Substitutions in a minibinder against a Prevotellaceae Abi family protein

The target was an Abi family protein from Prevotellaceae, possibly a single domain of it.

Target sequence: MNHFKETYTNQYPPSWMLTEILPFGVITNVYSNIKNKKIKKCIAQSFGLQVAPFESWLTIITVTRNSCCHHARVWNRVFSIRATMPIRMSRPWITLPTDPLKVYFDMCIIKYFLDIISPNNDMLDKMNRLFATFPEVDKAALGFPSGWENEPLWQ

The site was a largely helical surface. Nonpolar target residues, including L22, P23, V26, I27, V30, I39, I43, F47 and I117, lay beside loops carrying I34, N36 and S118 to N120. The binder, a 71-residue minibinder, faced this surface with its second and third helices.

Starting design: MKELIEKLIELSLKYGLITEKQAEYIRKSRDLGTEGAIRAIVILLKELAENSTSLTEEQKKEILEVVKKLN

The predicted pose of the binder on its target:
């Protein structure tokens, strides 16, 4: 039996990740009040996404940010909101099957956006340090598929 | 460049691309001082200006010249 929850008292998202996703709050705030469909499309295209997946992924980031303000923040959390998937990806993404309700997929969304607004981000390095600090973590339980390190998003 | 980002925000507010409340949120993001915060602001204001139906071409050019300097 995996006692994963009992060994992970640290919040998700970690504080460094919370700092990195703060800029998306201003994007969400401004974007949600835009009425002009052409402008909404152009902004989403700057992120390589269609409007519906872009809005969906911003909502997931908002939920992730707000999770740090609730006392039930654990790494093996199953999200209640399912991401709207893009029809096609014009930027590096993932190819392996994953559960979109697990932490791994949430991290994938965050990495995707960070690669655009902060192209020299050190998210992968910080993730690796965190897992080295907690070597008992079962990444598969968090939704990490075998071989995830070789996915285009993480290269 | 804080000076260029503030000029971009002020022009966007002056020309009605953003509201006072939106400018307040944008300035909070600017104050984080990170590359990501700056790039997020630039992407938003560039697309708003470039695709505006209410701005004159001169107003668009003025904003987009500031955007170019931030690249």

All structures and effects on binding described here were computed, and none was tested experimentally. Each variant was made from, and compared with, the best design so far, called the working design. Substitutions always refer to the binder.

1. In the starting design, S29D with E35S was predicted to reduce binding sharply. Binder S29 had rested against target V26, whereas the aspartate met P23 and formed a salt bridge with R65. Position 35 lost its faint hold on the target. New hydrogen bonds appeared elsewhere, but binder L32 left target L22 and P23, and binder Y25 left target N29. The polar gains apparently could not repay the lost packing.

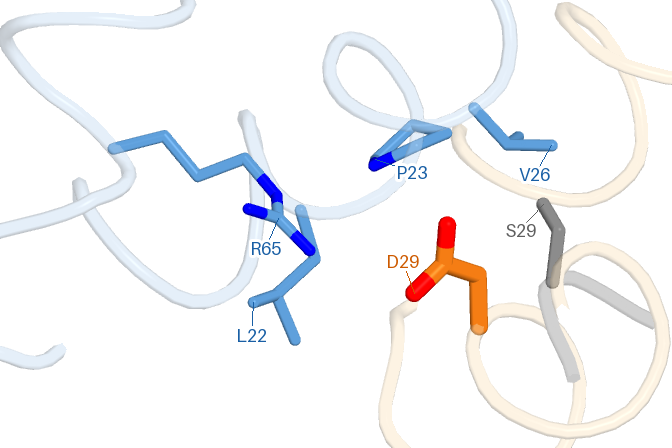
S29D near target L22, P23, V26 and R65, with the old side chain gray, the new one orange and target residues blue. Each close-up shows one of several predicted models, with close polar atoms joined by dashes; the text follows the consensus of the predictions, so the two can differ.

2. The L32F and E35Y variant's predicted engagement with the target faded greatly. Binder L32 had fitted against target L22 and P23, but phenylalanine only grazed T19 and L22, and the tyrosine found no steady partner. Binder A40 also lost target I27. A flat ring may have suited this patch less than a branched leucine did.

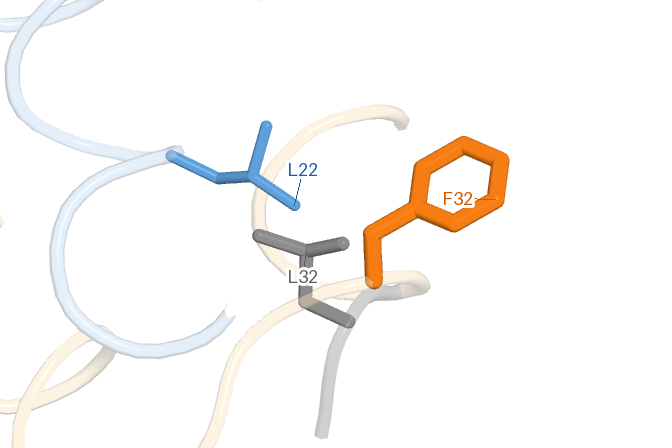
L32F near target L22, with the old binder laid onto the new pose.

3. Carrying L32T and A40G, the binder was expected to attach less firmly. Threonine hardly reached target L22 and missed P23, while glycine lacked the methyl group that binder A40 had set against target I27. Both substitutions removed nonpolar surface, and glycine also tends to loosen a helix, so either could have contributed.

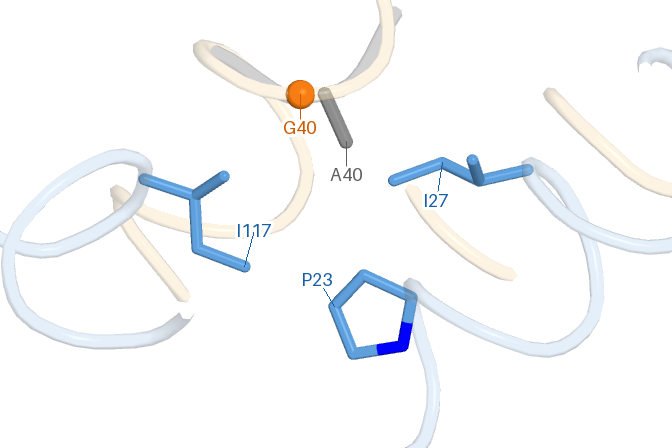
A40G near target P23, I27 and I117.

4. Y25H with N51L marked a large predicted regression from the working design. Binder Y25 had lain against target N29, and binder N51 against target I39 and C42. The variant had no reliable placement on the target, leaving no new contacts to interpret. The earlier contacts did not explain the loss, since leucine seemed chemically reasonable for those neighbors.

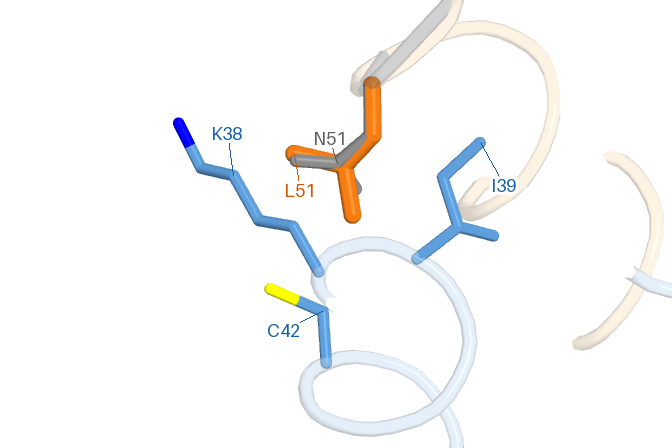
N51L near target K38, I39 and C42.

5. In this binder, I43V with L48N greatly reduced predicted binding, and the complex could not be modeled with confidence. Binder I43 had touched target F47, and binder L48 had covered target I34. Shortening one side chain and making the other polar probably weakened the nonpolar face of the third helix.

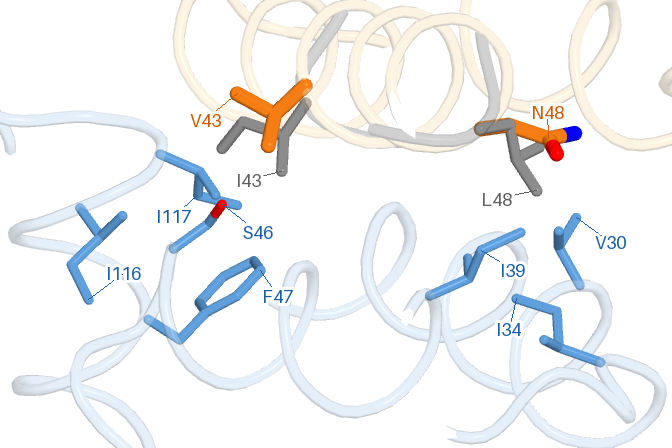
I43V and L48N on the earlier design's pose, near target V30, I34, I39 and F47.

6. The E35M and G36F variant's engagement likely fell steeply, with no dependable binding arrangement emerging. Binder E35 had brushed the target loop around P119, and binder G36 had sat close to target P23, I117 and S118. A glycine with few contacts can still matter by letting a helix approach closely, and a ring may have blocked that approach.

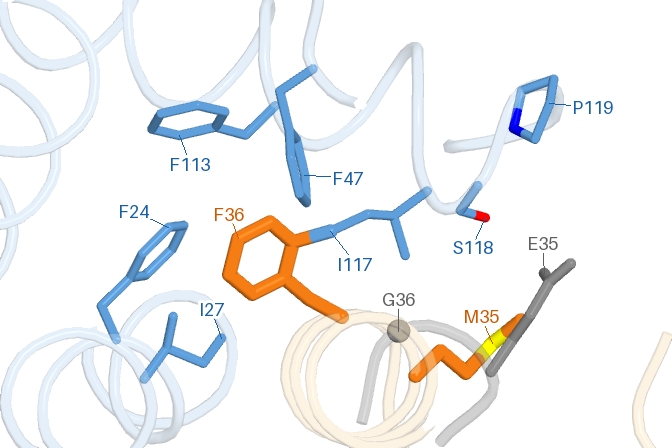
G36F and E35M near target F24, I27, F113, I117 and P119.

7. With Q22F and L44E, the binder was predicted to attach far less firmly, and its position became uncertain. Binder Q22 had leaned on target V30, while binder L44 had spanned target V26, I27 and V30. Burying a charge among those side chains would be costly, which made the glutamate the likelier cause, although it was not tested alone.

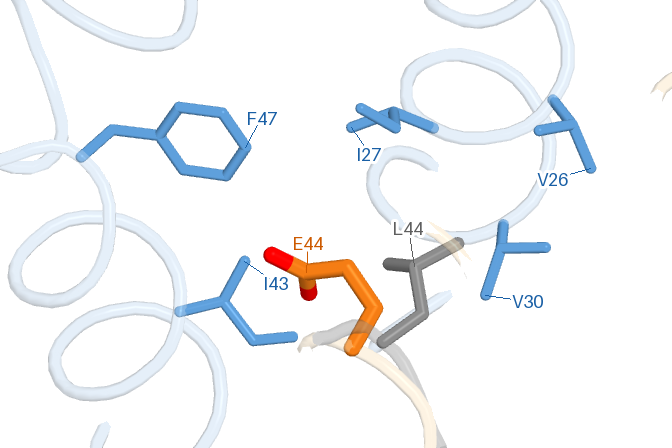
L44E on the earlier design's pose, near target V26, I27, V30, I43 and F47.

8. I26A with G36V was a major step back in predicted binding and yielded no trustworthy complex. Alanine removed most of the side chain that binder I26 had placed on target V26. Valine, though smaller than the phenylalanine tried earlier, still added bulk near target P23 and I117. The pair may have opened a gap in one place and crowded another.

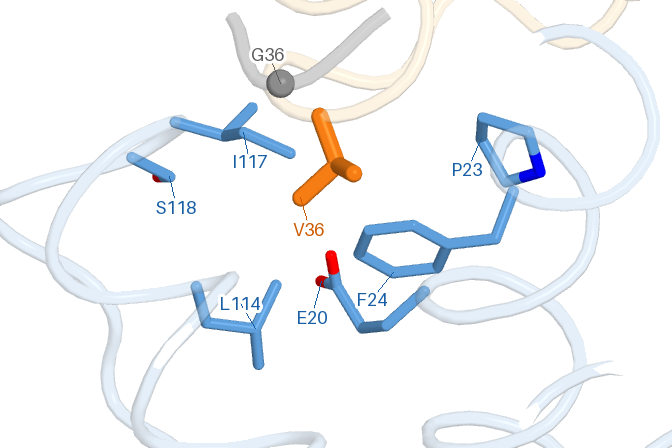
G36V near target P23, F24, I117 and S118.

9. Together, E47Q and N51D cut predicted binding heavily, leaving the binder without a settled position. Binder E47 had lain along target C42 and I43 and hydrogen-bonded to S46, with binder N51 beside target I39 and C42. The substitutions kept both shapes but moved a negative charge one helical turn, perhaps into surroundings too nonpolar for it.

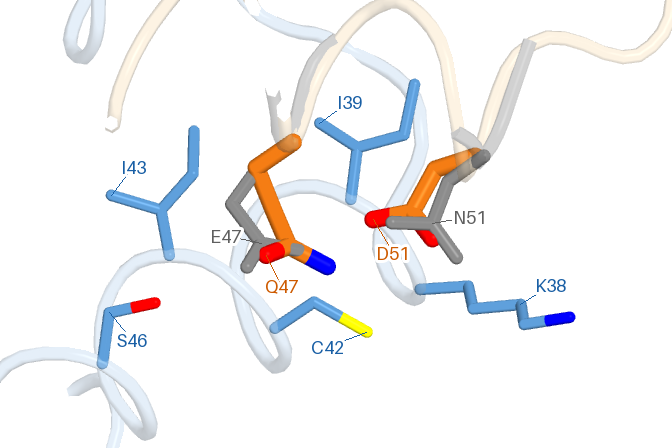
E47Q and N51D on the earlier design's pose, near target K38, I39, C42, I43 and S46.

10. The E47D and L48Q variant's computed engagement dropped greatly, again without a credible arrangement. Aspartate kept the charge of binder E47 but shortened its reach toward target C42, I43 and S46. Glutamine, like asparagine before it, brought an amide to the spot facing target I34, which probably preferred a nonpolar partner.

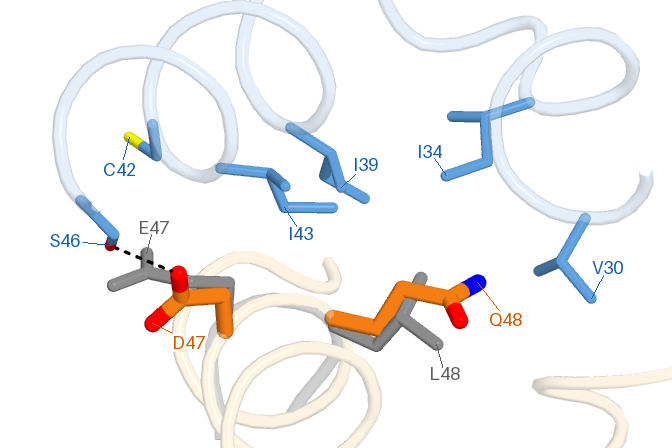
E47D and L48Q near target I34, I39, C42, I43 and S46.

11. Carrying R39L and L44W, the binder was expected to hold much less firmly and could not be placed reliably. Binder R39 had stretched across target I117 and P119. Tryptophan kept position 44 hydrophobic but was perhaps too large for the space that leucine had filled against target V26, I27 and V30.

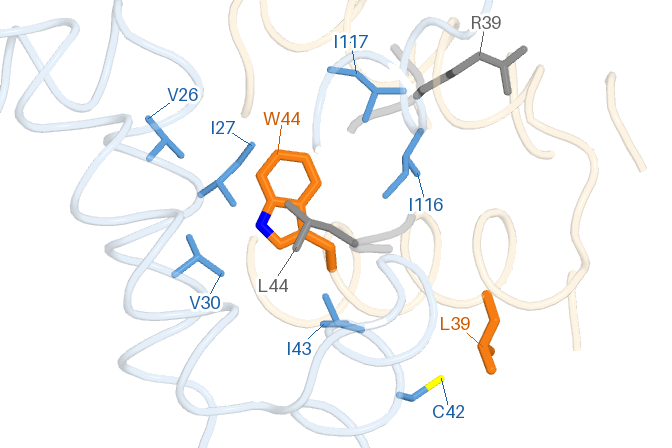
L44W and R39L near target V26, I27, V30, I43 and I117.

12. Q22L with L44V fell far behind the working design in predicted binding. The new leucine kept the contact with target V30, and the valine still met I27 and V30 but no longer reached V26. Binder S29, L32 and R39 also shed contacts. Alongside the glutamate and tryptophan variants, this suggested that position 44 needed both leucine's size and its nonpolar character.

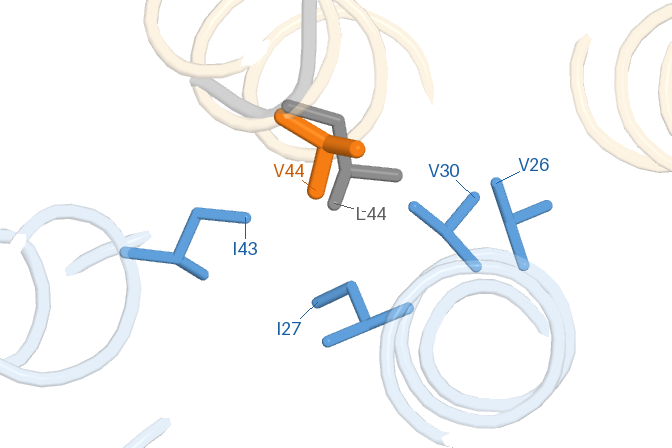
L44V near target V26, I27, V30 and I43.

13. In this binder, Y25M with A40L was predicted to weaken binding severely, and no clear placement survived. Methionine replaced the ring that had rested on target N29, and leucine enlarged the side chain facing target I27. Since glycine at position 40 had also accompanied a loss, alanine may have been about the size that fitted.

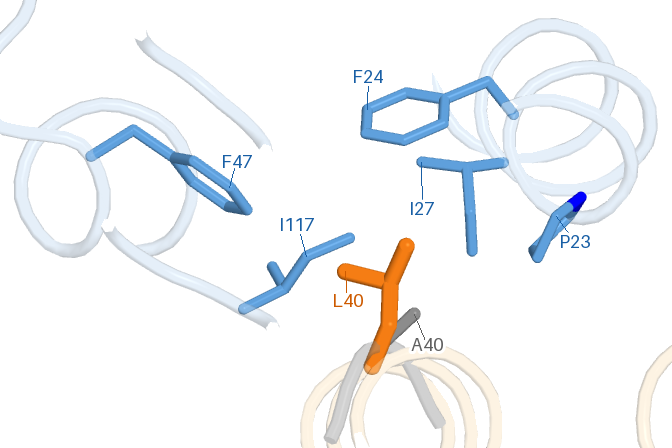
A40L near target P23, F24, I27, F47 and I117.

14. The G36F and A37L variant's engagement likely diminished sharply, and the modeled complex was unreliable. Binder A37 had nestled against target P23, with binder G36 close by. Enlarging both probably held the start of the third helix away from the target.

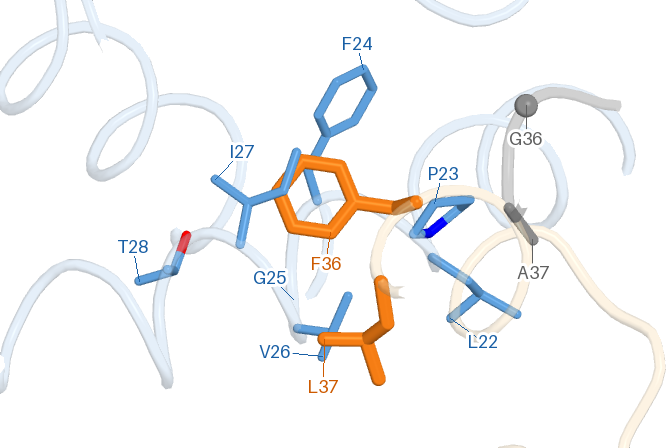
G36F and A37L on the earlier design's pose, near target L22, P23, F24, V26 and I27.

15. With R39N and L48M, the binder was predicted to attach more firmly, and this variant became the working design. Asparagine gave up arginine's contact with target P119 but stayed on I117 and hydrogen-bonded to its backbone. Methionine reached target V30 as well as I34, plausibly because its flexible, unbranched chain could extend between them. Binder I26 also gained target V30, and binder L44 gained target I43. Neither substitution could be credited separately.

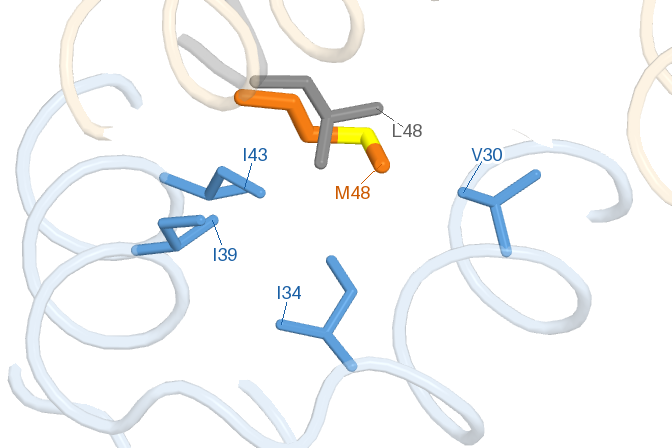
L48M near target V30, I34, I39 and I43.

16. E35L with M48L was a large predicted setback relative to the new working design. Binder E35 had by now settled against target P119, whereas leucine there only skimmed I117. Restoring leucine at position 48 kept target I34 but lost V30, and binder L44 lost target V26, I27 and I43. This was consistent with methionine supporting the central packing, though E35L might also have disturbed it.

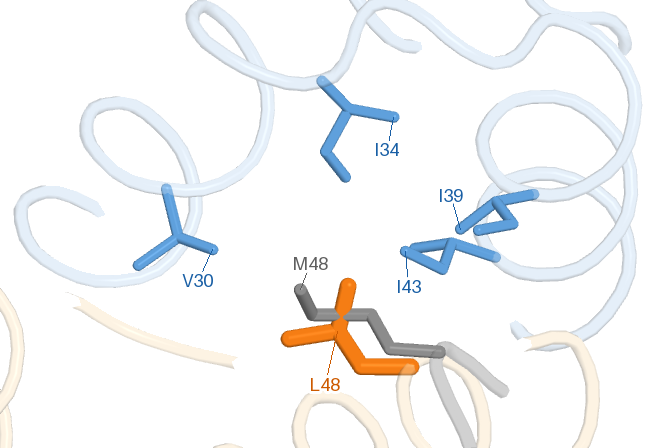
M48L near target V30, I34, I39 and I43.

17. In this binder, E35Q with N39R left predicted binding about the same, and the working design was retained. Glutamine touched target I117 and P119 only lightly, while arginine traded the backbone hydrogen bond for its former packing across both residues. Unless the substitutions offset each other, position 39 accepted either side chain, hinting that methionine had supplied more of the earlier gain.

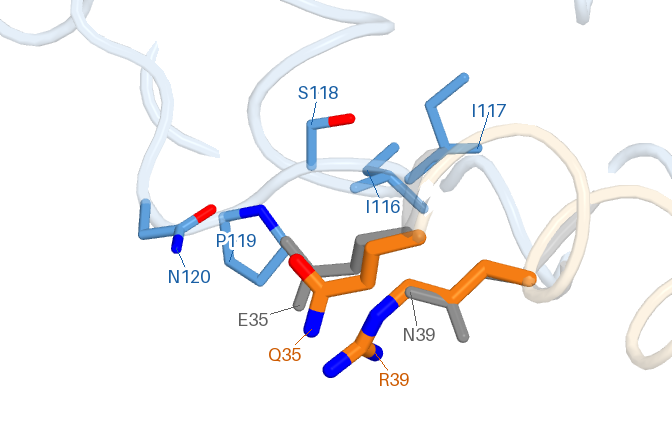
N39R and E35Q near target I116, I117, S118, P119 and N120.

18. The G36F and M48W variant's predicted engagement fell drastically, with no convincing placement on the target. In the working design, the backbone of binder G36 had hydrogen-bonded to target S118, and binder M48 had fitted against target V30 and I34. Either ring could have crowded its site. Every replacement of G36 had now accompanied an uncertain complex, although always with a second substitution.

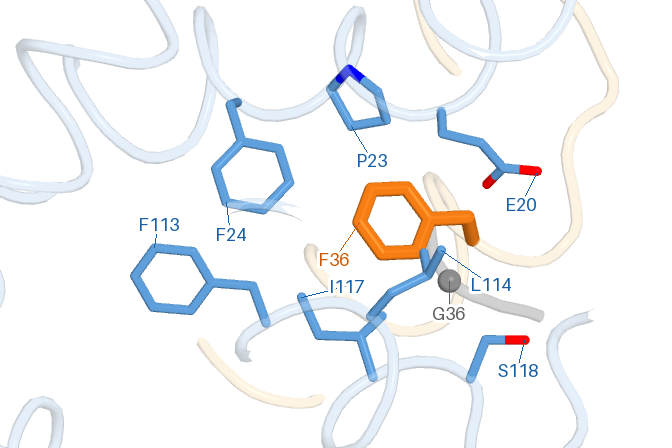
G36F near target P23, F24, F113, I117 and S118.

19. Carrying V42K and T53D, the binder was expected to attach more firmly, and both substitutions were kept. Binder T53, in a loop, had scarcely reached target N36, whereas aspartate, a good acceptor for an amide, hydrogen-bonded to it. Binder Q22 also gained a hydrogen bond to the backbone of target V30. Position 42 made no steady contact before or after, so any contribution from lysine was not explained by contacts.

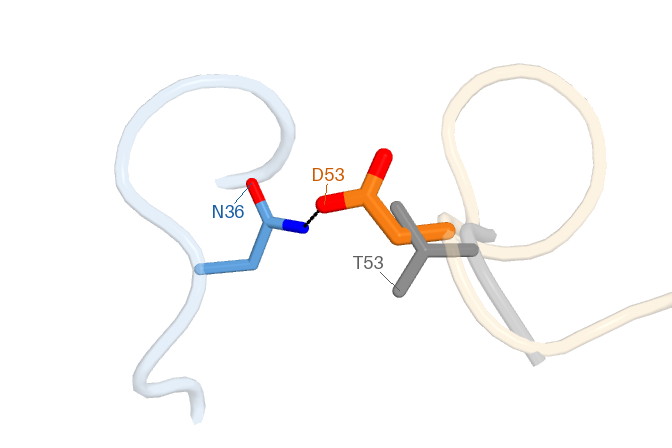
T53D near target N36.

The best design overall was variant 19, carrying R39N, V42K, L48M and T53D. It was predicted to bind far better than the starting design, with a confidently modeled interface.

Final design: MKELIEKLIELSLKYGLITEKQAEYIRKSRDLGTEGAINAIKILLKEMAENSDSLTEEQKKEILEVVKKLN

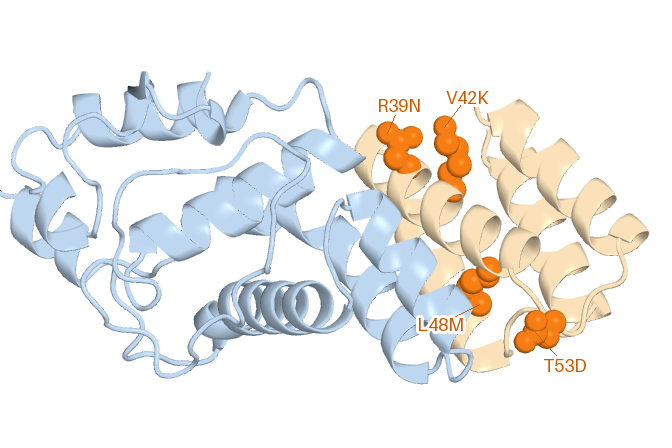
The final complex, with the target pale blue, the binder pale orange and side chains that differ from the start as orange spheres.

Because substitutions came in pairs, the preferences of individual positions remained inferences. The predictions favored a closely fitted nonpolar center: binder L44 against target V26, I27, V30 and I43, and a flexible M48 against target V30, I34 and I39. Medium-sized aliphatic side chains extended this surface, with binder I26 on target V26, L32 on L22 and P23, and I43 on F47. Where the third helix approached target P23 and I27, the favored binder residues were small: G36, A37 and A40.

Around the edge, the predictions favored polar side chains that could pack or hydrogen-bond. Binder Q22 met target V30, Y25 met N29, S29 met V26, and E47 and N51 flanked C42. Binder N39 bonded to the backbone of target I117, though arginine also appeared acceptable, and binder D53 bonded to target N36. Glutamate or glutamine seemed suitable at binder position 35.

The predictions argued against added bulk at binder positions 36, 37 and 40, against polar groups or large rings at 44 and 48, and against trimming the aliphatic side chains. New polar contacts accompanied a predicted gain only where the existing nonpolar fit was preserved.